Engineer: The target is the PLAT domain of human pancreatic lipase-related protein 2. The site is a patch of strands and loops, and the binder is an antibody Fv.

Target sequence: WRYKISVTLSGKEKVNGYIRIALYGSNENSKQYEIFKGSLKPDASHTCAIDVDFNVGKIQKVKFLWNKRGINLSEPKLGASQITVQSGEDGTEYNFCSSDTVEENVLQSLYPC

Starting VH and VL: VH: QVQLQESGPGLVKPSETLSLTCTVSGFSIKDDYWHWVRQAPGKGLEWLGVIDYEGRTLYNTPFTSRLTISVDTSKNQFSLKLSSVTAADTAVYYCAREDDEAFGHWGQGTLVTVSS VL: EIVLTQSPDFQSVTPKEKVTITCRASQSIEDDLHWYQQKPDQSPKLLIKHASELHSGIPSRFSGSGSGTDFTLTINSLEAEDAATYYCQQIYNNTVTFGQGTKLEIK

In silico complex, binder last:
């Protein structure tokens, strides 16, 4: 099952690293999928398609995770302000929002908005 | 178009301080990381350190006691000072811009010779 | 400290042939490995970033592969202007190191 994911980042400064998303559905939850790796800038959007081995069902929330990689001269916090997910099965579009930023390797939950 | 240009004395006496400046044009230094790399004649590339627009630095371990990197945002420049130099510090010195975790732009390099 | 070891140190190659250069990291660096070309009396030039991502303006005969500890730069159908020294570089964990270089000459 193919899902198209778009992540809009939030925070105060650039981070070198990667971001991952997990889908939490009515049928089953996905593993973490890497969406983007490189320079993670506040307010930038990143889009990726993922292939999950099963249908997650109705998507009820998503979890966002980020980690530093490369050179980072500060200890930033990063978040996802908006995550959109489009199901390839029926074209259903889901929107998830949060105002939080988190430290590296701390899960952020985003809920329907 | 981003351009980097190294400048400074090409000859430095032993025990003195090597001082270089990298002038950045066509791009602001505010968004990226700025590196110094050197290459002794006939040898490979050696990373020295990095600075950001706010003046935060990270130095390669062998150089932590001798190396100072600084930034002047009003001139769009960053600089290198290497103290107590010896003949082993003779090299071509490069400044480089890190964009997306790689060094996509390099200065042309300047040879600095340490000699009496 | 992450050490990058390139192989071979030197290679003499016939035009239009395929060339393979390897880089081995002393510990896993995921795909955080980059390749540079340096011609005599010139600055290094970025070829490949993140192990396999061709940099803008680089000819498609250059490609990269690998992850973890073993990485490969490939030149498909070598051209005369590809005579240069090639370096791998890692920036994985707040450190930067380069391989020792591979010098490529044309027969």
């Amino acid at each position: 099952w193919r899902y198209k994911i778009s992540v809009t980042l939030s925070g105060k400064e650039k981070v070198n690293g990667y971001i991952r998303i997990a889908l939490y559905g009515s049928n089953e939850n996905s593993k973490q999928y890497e969406i983007f790796k490189g320079s993670l800038k506040p307010d930038a959007s990143h889009t990726c398609a993922i292939d999950v081995d099963f249908n997650v069902g109705k998507i009820q929330k998503v979890k966002f995770l980020w980690n530093k990689r490369g050179i980072n001269l500060s200890e930033p916090k990063l978040g996802a302000s908006q995550i959109t997910v489009q199901s390839g099965e029926d074209g259903t579009e889901y929107n998830f929002c949060s105002s939080d930023t988190v430290e590296e390797n701390v899960l952020q939950s985003l809920y329907p908005c | 178009q981003v351009q980097l240009q190294e400048s400074g004395p090409g000859l430095v006496k032993p025990s003195e301080t090597l001082s270089l400046t990298c002038t950045v044009s066509g791009f602001s230094i505010k968004d990226d990381y700025w590196h110094w790399v050197r290459q002794a004649p006939g040898k490979g590339l050696e990373w020295l350190g990095v600075i950001d627009y706010e003046g935060r630095t990270l130095y390669n371990t062998p150089f932590t006691s001798r190396l100072t990197i600084s930034v002047d945002t009003s001139k769009n420049q960053f600089s290198l000072k290497l103290s107590s130099v010896t003949a082993a510090d003779t090299a071509v010195y490069y400044c480089a811009r890190e964009d997306d975790e790689a060094f996509g732009h390099w200065g042309q390099g300047t040879l600095v010779t340490v000699s009496s | 400290e992450i050490v990058l070891t390139q192989s071979p140190d030197f290679q003499s190659v016939t035009p239009k042939e395929k060339v393979t250069i390897t880089c081995r990291a002393s510990q896993s660096i995921e795909d955080d490995l980059h390749w540079y070309q340096q011609k005599p009396d010139q600055s290094p030039k970025l070829l490949i970033k993140h192990a396999s991502e061709l940099h803008s303006g680089i000819p498609s005969r250059f490609s990269g592969s690998g992850s973890g500890t073993d990485f490969t730069l490939t030149i498909n159908s070598l051209e005369a202007e590809d005579a240069a020294t090639y370096y791998c570089q890692q920036i994985y964990n707040n450190t930067v190191t380069f391989g020792q270089g591979t010098k490529l000459e044309i027969k």

What does the site offer?

Analyst: It mixes basic residues, including Lys14, Lys37, Lys41 and Arg69, with acidic Glu13, polar Asn16 and a loop bearing hydrophobic Ile71 and Leu73. Binder residues carry a VH or VL label, and the rest are the target's. Numbering is sequential along each chain. Every structure and binding effect here comes from computation, not measurement.

Engineer: The starting Fv is our working design, and the first round is VH D100N + VL D31T + VL N93D. VH Asp100 hydrogen-bonds to the Ser39 backbone, VL Asp31 forms salt bridges with Lys37 and Arg69, and VL Asn93 grazes Gly70. True or false: these mutations cost some binding.

Analyst: False; predicted binding is retained. VH Asn100 keeps the backbone bond. VL Thr31 gives up the salt bridges, but VL Glu30 and VL Asp32 pick up Lys37, which probably compensates. The working design changes only for a gain, so it stays.

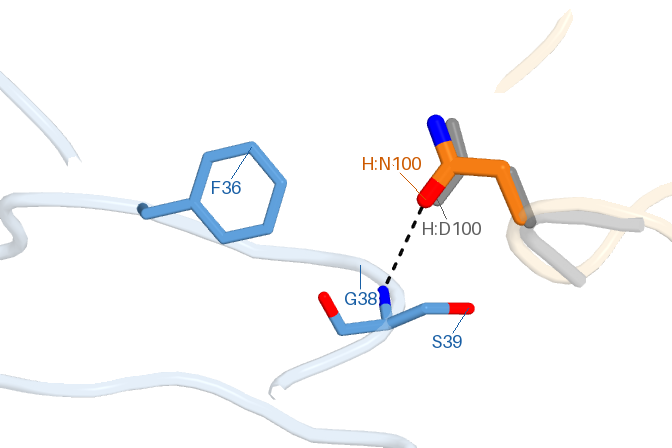
VH D100N beside Phe36, Gly38 and Ser39, with the old side chain gray, the new one orange and target residues blue. Here and below, any dashes link polar atoms that lie close in one sampled model; the text goes by what most predictions agree on, which may be fewer bonds.

Engineer: Next is VH E98Y + VL N93H + VL V96L. VH Glu98 hydrogen-bonds to Asn16, VL Asn93 grazes Gly70, and VL Val96 rests against Ile71. Is binding enhanced?

Analyst: No, it is essentially unaltered in the prediction. VH Tyr98 lies against Asn16 and Ile71 and bonds to the Ile71 backbone, while VL His93 stays peripheral and VL Leu96 has no lasting contact. Gains and losses may cancel.

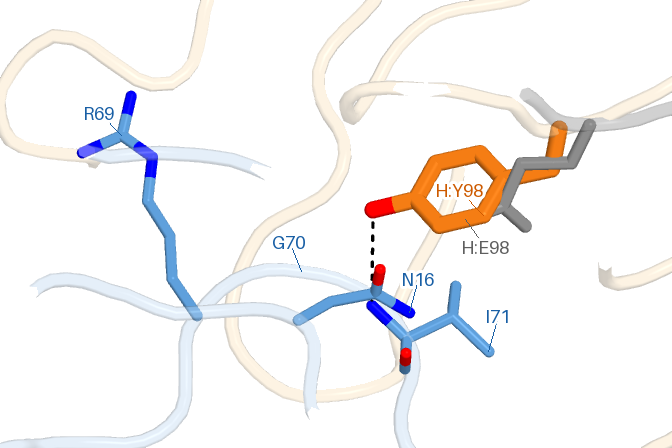
VH E98Y with Asn16, Arg69, Gly70 and Ile71.

Engineer: Would VH E98F alone, replacing that same partner of Asn16, help or hurt the interaction?

Analyst: It is predicted to hurt. The ring meets Asn16, Gly70 and Ile71, but the salt bridges from VH Arg56 to Glu13 and VH Glu101 to Arg69 disappear. Unlike glutamate or tyrosine, phenylalanine offers no side-chain hydrogen bond, which may matter in this partly polar spot.

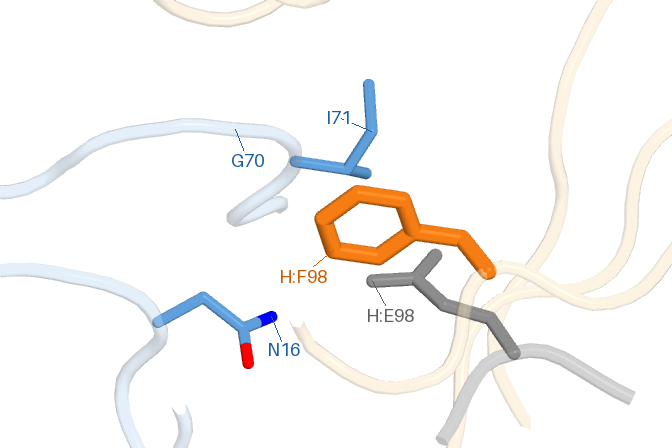
VH E98F with Asn16, Gly70 and Ile71.

Engineer: VL Ile91, in CDR-L3, sits against Ile71. Does VL I91Q reduce how well the binder holds on?

Analyst: No, the modelled hold becomes firmer, and the mutation joins the working design. Glutamine touches Gly70 and Ile71 and hydrogen-bonds to the Ile71 backbone, which an isoleucine side chain cannot do. That may position the target loop, since VH Trp47, VH Val50 and VH Leu58 now close around Ile71.

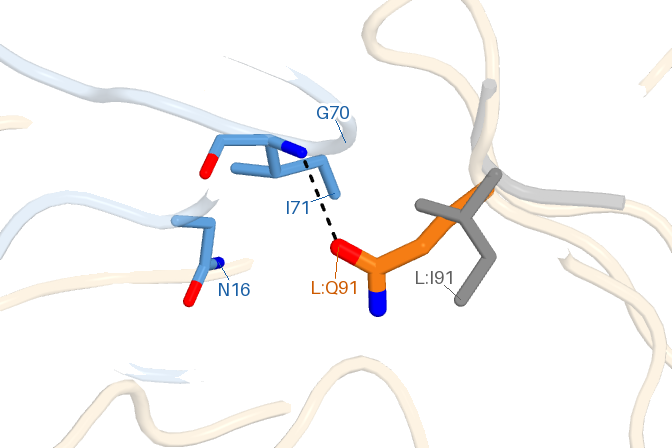
VL I91Q with Asn16, Gly70 and Ile71.

Engineer: Nearby, VL Asn94 bonds to the Asn72 backbone. Is VL N94Q an upgrade or a downgrade?

Analyst: Neither; the prediction is a sideways move. The longer amide keeps that bond and reaches Ile71, apparently doing much the same job.

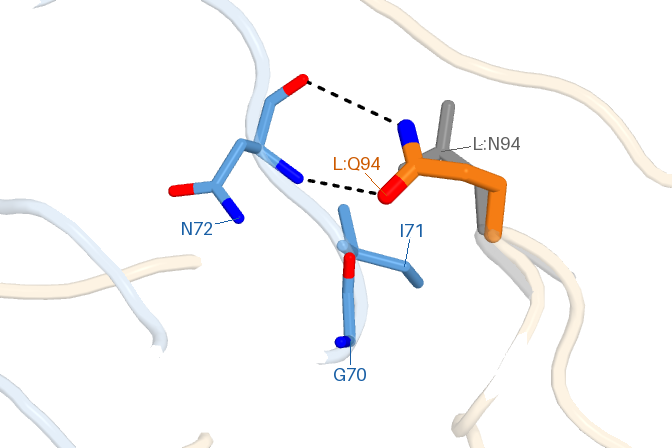
VL N94Q with Gly70, Ile71 and Asn72.

Engineer: VH Glu98 now pairs with Lys14 as well as Asn16, VH Asp100 engages Gly38 and Ser39, and VL Asp31 bridges Lys37 and Arg69. Categorise VH E98W + VH D100Y + VL D31Y: affinity-enhancing, affinity-reducing or affinity-neutral.

Analyst: Strongly affinity-reducing, by prediction. VH Trp98 meets Ile71, VH Tyr100 spreads over Lys14 to Asn16 and Ser39, and VL Tyr31 hydrogen-bonds to Lys37 and Arg69. Bulky rings probably substitute poorly for acids on this basic surface, though no single mutation can be blamed.

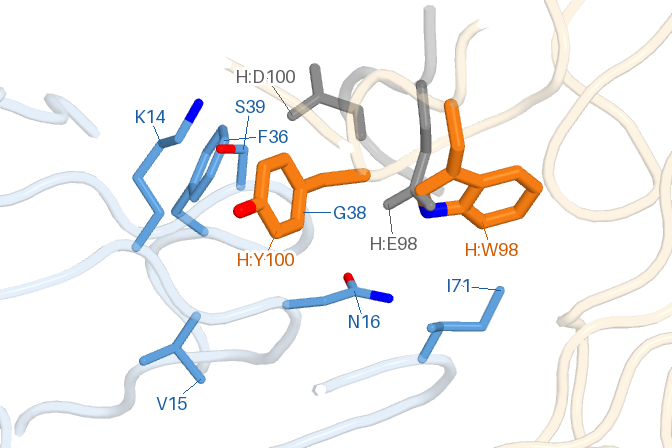
VH E98W + VH D100Y with Lys14, Asn16, Ser39 and Ile71.

Engineer: VH Glu101, in CDR-H3, has a salt bridge to Arg69. True or false: VH E101M costs some binding.

Analyst: False; computed binding is retained. Methionine lies along Asn16, Lys37 and Arg69, while VL Asp32 pairs with both basic residues. The packing and the new pairings seem to offset the lost charge.

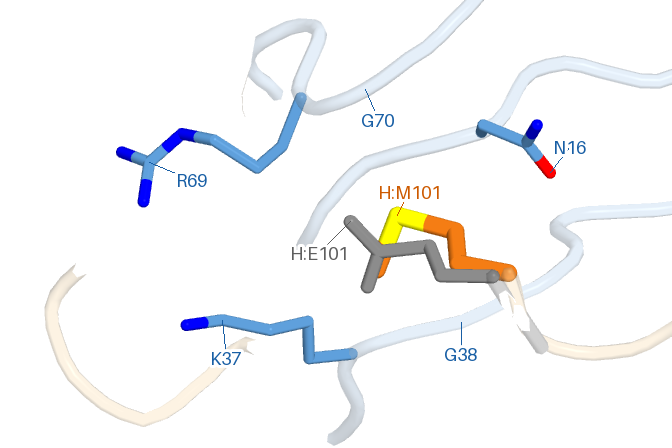
VH E101M with Asn16, Lys37, Gly38 and Arg69.

Engineer: Now take VH E101M + VL D31T + VL N94E. Both old acids pair with Arg69, VL Asp31 also with Lys37, and VL Asn94 bonds to the Asn72 backbone. Is binding enhanced?

Analyst: Yes, predicted binding is enhanced, and all three are carried forward. VH Met101 fits against Asn16, Lys37, Gly38 and Arg69, VL Thr31 hydrogen-bonds to Lys37, and VL Glu94 only skims the loop. VL Asp32 gains salt bridges to Lys37 and Arg69, and VL Gln91 bonds to Asn16. Methionine alone is neutral, so the benefit seems to need one or both VL mutations.

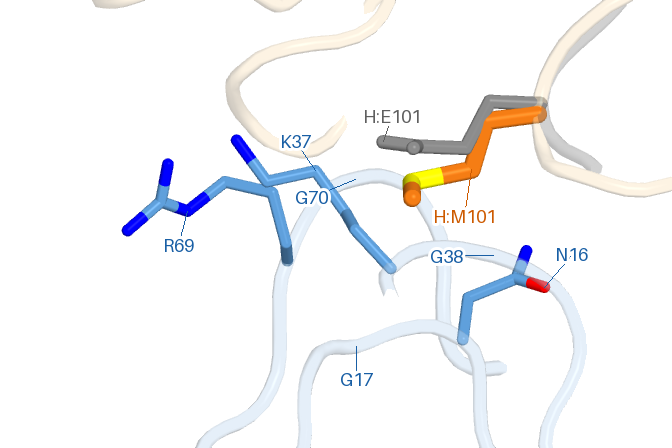
VH E101M with Asn16, Gly17, Lys37, Gly38 and Arg69.

Engineer: VH Glu54 sits near the like-charged Glu13, VL Glu30 pairs with Arg69, and VL Asn93 brushes Gly70 and Ile71. Would VH E54R + VL E30D + VL N93D help or hurt?

Analyst: Neither, really, as modelled. VH Arg54 pairs with Glu13, and VL Asp30 with Lys37 and Arg69. Extra salt bridges may earn little where water competes for the charges.

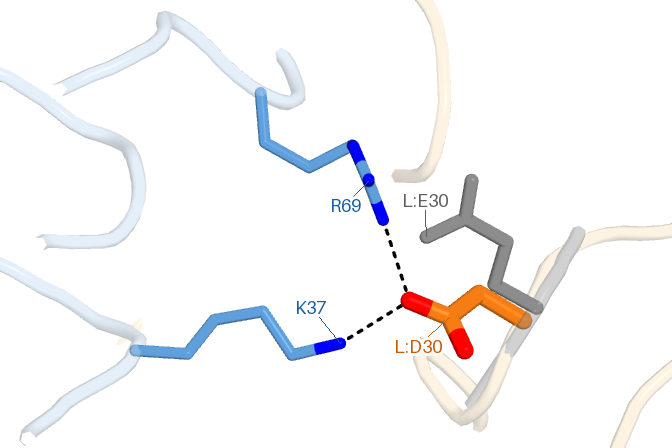
VL E30D with Lys37 and Arg69.

Engineer: VH D31G + VH E54R + VL N93D repeats two of those mutations and removes a CDR-H1 side chain that hardly reaches Lys14 and Lys41. Does it reduce the hold?

Analyst: No, the predicted hold is unaffected. All three new residues make only glancing contact, probably too little to matter.

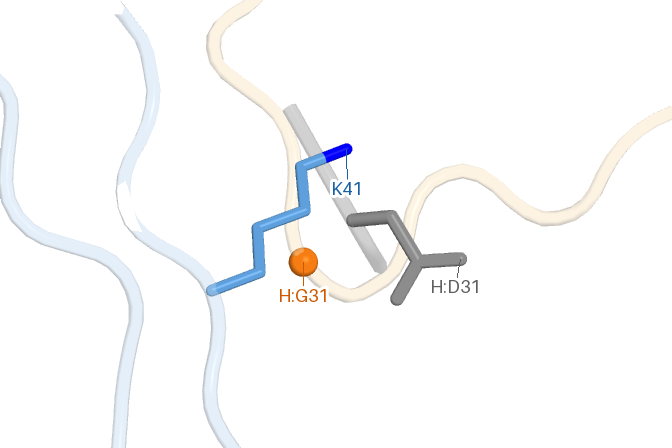
VH D31G with Lys41.

Engineer: VL Thr31 bonds to Lys37, while VL Asn93 and VL Glu94 skim the Ile71 loop. Is VL T31D + VL N93D + VL E94Q an upgrade or a downgrade?

Analyst: Neither; it computes as a sideways move. VL Asp31 forms a salt bridge with Lys37 and VL Gln94 bonds to the Asn72 backbone, but VL Asp32 loses its packing against Arg69. These positions appear to accept several polar residues.

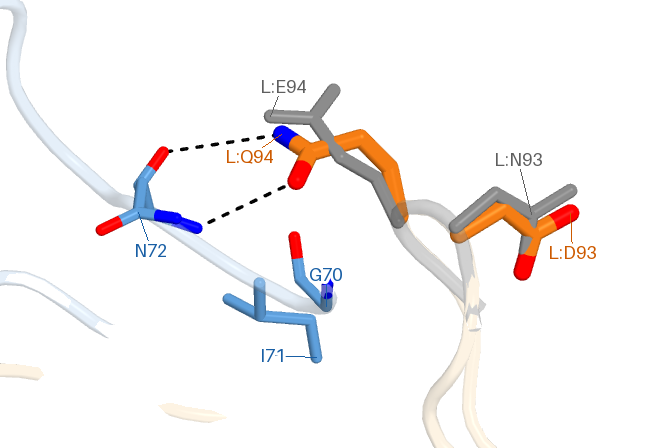
VL N93D + VL E94Q with Gly70, Ile71 and Asn72.

Engineer: VH Asp99 engages Ser39 and Lys41, VH Met101 covers Asn16, Lys37, Gly38 and Arg69, and VL Gln91 bonds to Asn16 and the Ile71 backbone. How would you categorise VH D99E + VH M101E + VL Q91I?

Analyst: As sharply reducing predicted affinity. VH Glu99 has no stable contact, and VH Glu101 bonds to the Gly17 backbone but leaves Lys37 and Arg69. VL Ile91 still touches Ile71, without the hydrogen bonds. Given the earlier single mutation at VL 91, losing glutamine likely explains part of the drop.

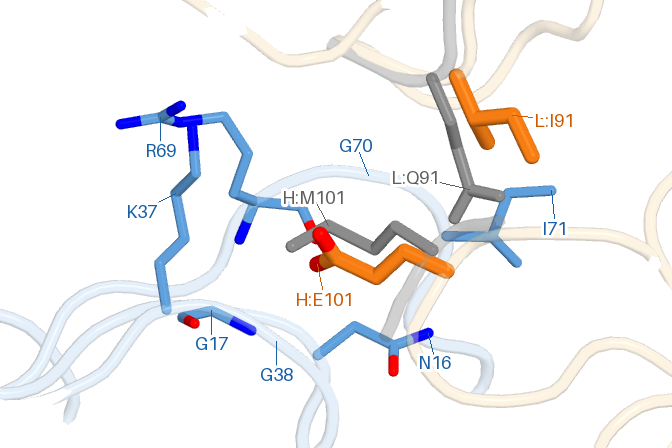
VH M101E + VL Q91I with Asn16, Gly17, Lys37, Arg69 and Ile71.

Engineer: In CDR-H2, VH Ile51 grazes Leu73 and VH Asp52 leans on it. True or false: VH I51L + VH D52L + VH M101D, which also replaces the methionine beside Lys37 and Arg69, costs binding.

Analyst: True, much of the predicted binding is lost. VH Leu52 still meets Leu73, but VH Leu51 does not, and VH Tyr33 loses its grip on Asn72 and Leu73. VH Asp101 reaches only Asn16 and Gly38. Either disturbed region could be responsible.

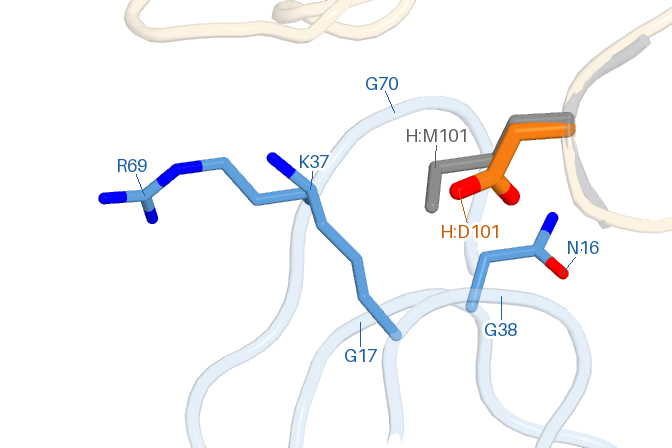
VH M101D with Asn16, Lys37, Gly38 and Arg69.

Engineer: Is binding enhanced by VL N93D alone, where asparagine brushes Gly70 and Ile71?

Analyst: No, modelled binding is essentially unaltered. Aspartate brushes the same residues, and its charge apparently finds no partner.

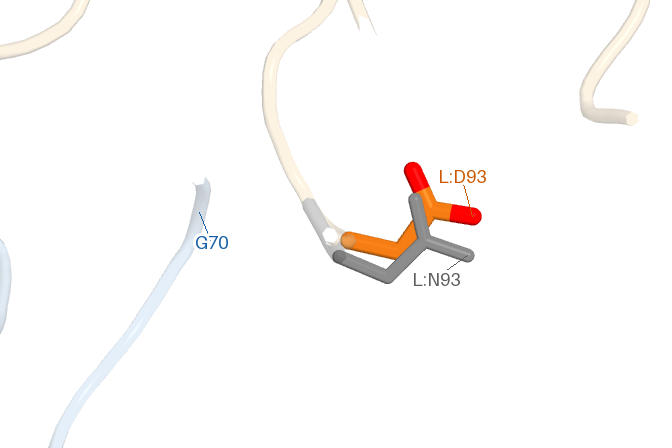
VL N93D with Gly70.

Engineer: VH Asp31 hardly reaches Lys14 and Lys41, VH Glu54 lies near Glu13, and VH Asp99 bonds to Ser39 and Lys41. Would VH D31G + VH E54R + VH D99E help or hurt?

Analyst: It is predicted to help slightly, and becomes the working design. All three new residues make only faint contact. Relieving repulsion with Glu13 could contribute, but the first two mutations give no gain alongside VL N93D, and VH Glu99 forfeits bonds. The contacts do not really explain this result.

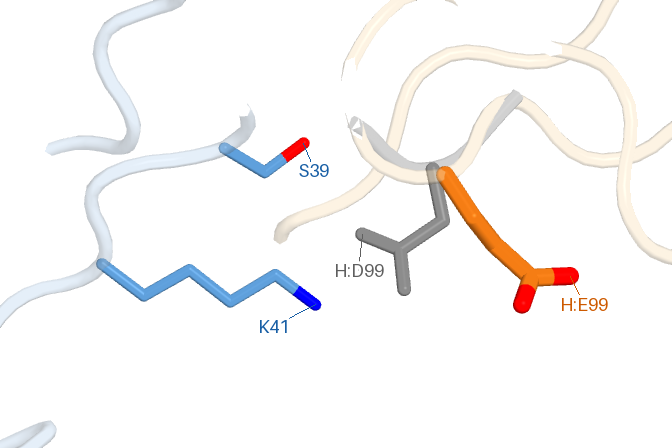
VH D99E with Ser39 and Lys41.

Engineer: VH Arg56 pairs with Glu13 and touches Leu73, VL Asp32 bridges Lys37 and Arg69, and VL Thr95 grazes Ile71. Is VH R56Y + VL D32W + VL T95L an upgrade or a downgrade?

Analyst: Neither, according to the prediction. VH Tyr56 keeps Leu73, VL Trp32 covers Gly17, Tyr18, Lys37 and Arg69, and VL Leu95 makes no lasting contact. Broader packing may repay the lost salt bridges.

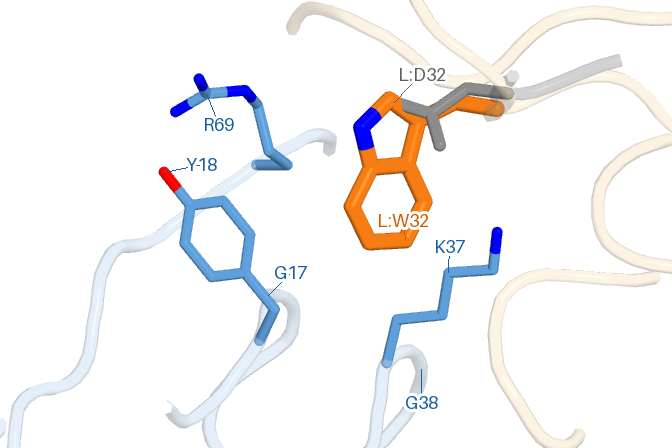
VL D32W with Gly17, Tyr18, Lys37 and Arg69.

Engineer: VH Ile51 grazes Leu73, VH Glu98 engages Lys14 and Asn16, and VL His50 rests on Lys37. Categorise VH I51V + VH E98Y + VL H50Q.

Analyst: Affinity-reducing, as computed. VH Val51 and VL Gln50 keep the old contacts. VH Tyr98 again bonds to the Ile71 backbone, but now displaces a Lys14 salt bridge that the starting design lacks. That may be why the earlier tyrosine round is neutral, although the accompanying mutations differ too.

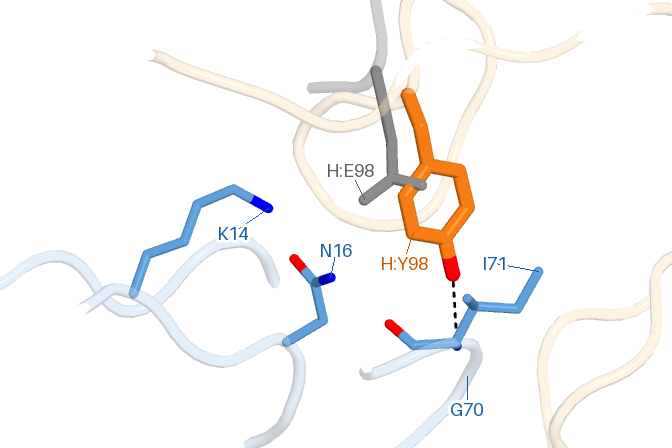
VH E98Y with Lys14, Asn16, Gly70 and Ile71.

Engineer: Which variant ranks highest overall?

Analyst: The one carrying VH D31G + VH E54R + VH D99E + VH E101M + VL D31T + VL I91Q + VL N94E. It is predicted to bind far better than the start, with a confidently modelled interface.

Its sequence: VH: QVQLQESGPGLVKPSETLSLTCTVSGFSIKGDYWHWVRQAPGKGLEWLGVIDYRGRTLYNTPFTSRLTISVDTSKNQFSLKLSSVTAADTAVYYCAREEDMAFGHWGQGTLVTVSS VL: EIVLTQSPDFQSVTPKEKVTITCRASQSIETDLHWYQQKPDQSPKLLIKHASELHSGIPSRFSGSGSGTDFTLTINSLEAEDAATYYCQQQYNETVTFGQGTKLEIK

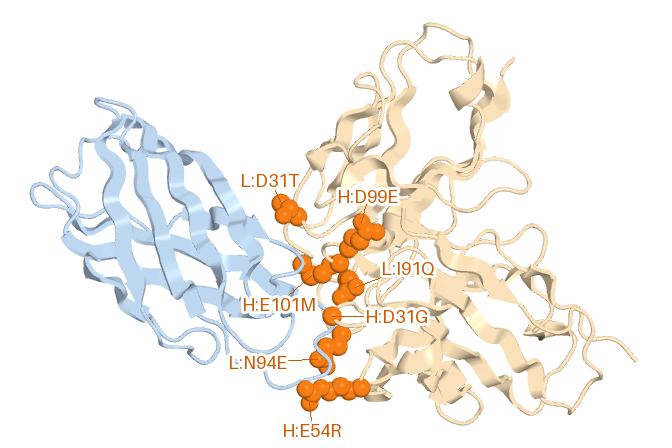
The whole final complex, with the target pale blue, the binder pale orange and side chains that differ from the start as orange spheres.

Engineer: So what does this target want from a binder?

Analyst: The predictions favor a hydrophobic cradle for Ile71 and Leu73, built from VH Tyr33, VH Trp47, VH Val50 and VH Leu58, together with hydrogen bonds to that loop's backbone. Glutamine over isoleucine at VL 91 is the clearest single gain.

Around the basic residues they favor acids, with VH Glu98 facing Lys14 and Asn16, VH Asp32 facing Lys41, and VL Glu30 and VL Asp32 near Arg69, although tryptophan at VL 32 is tolerated in one combination. Methionine at VH 101 suits the Lys37 and Arg69 patch when accompanied by VL Thr31 and VL Glu94. VL 93 matters little.

They disfavor phenylalanine at VH 98, exchanging several central acids for aromatic rings at once, and combinations that return an acid to VH 101 while loosening the hold on the Ile71 to Leu73 loop.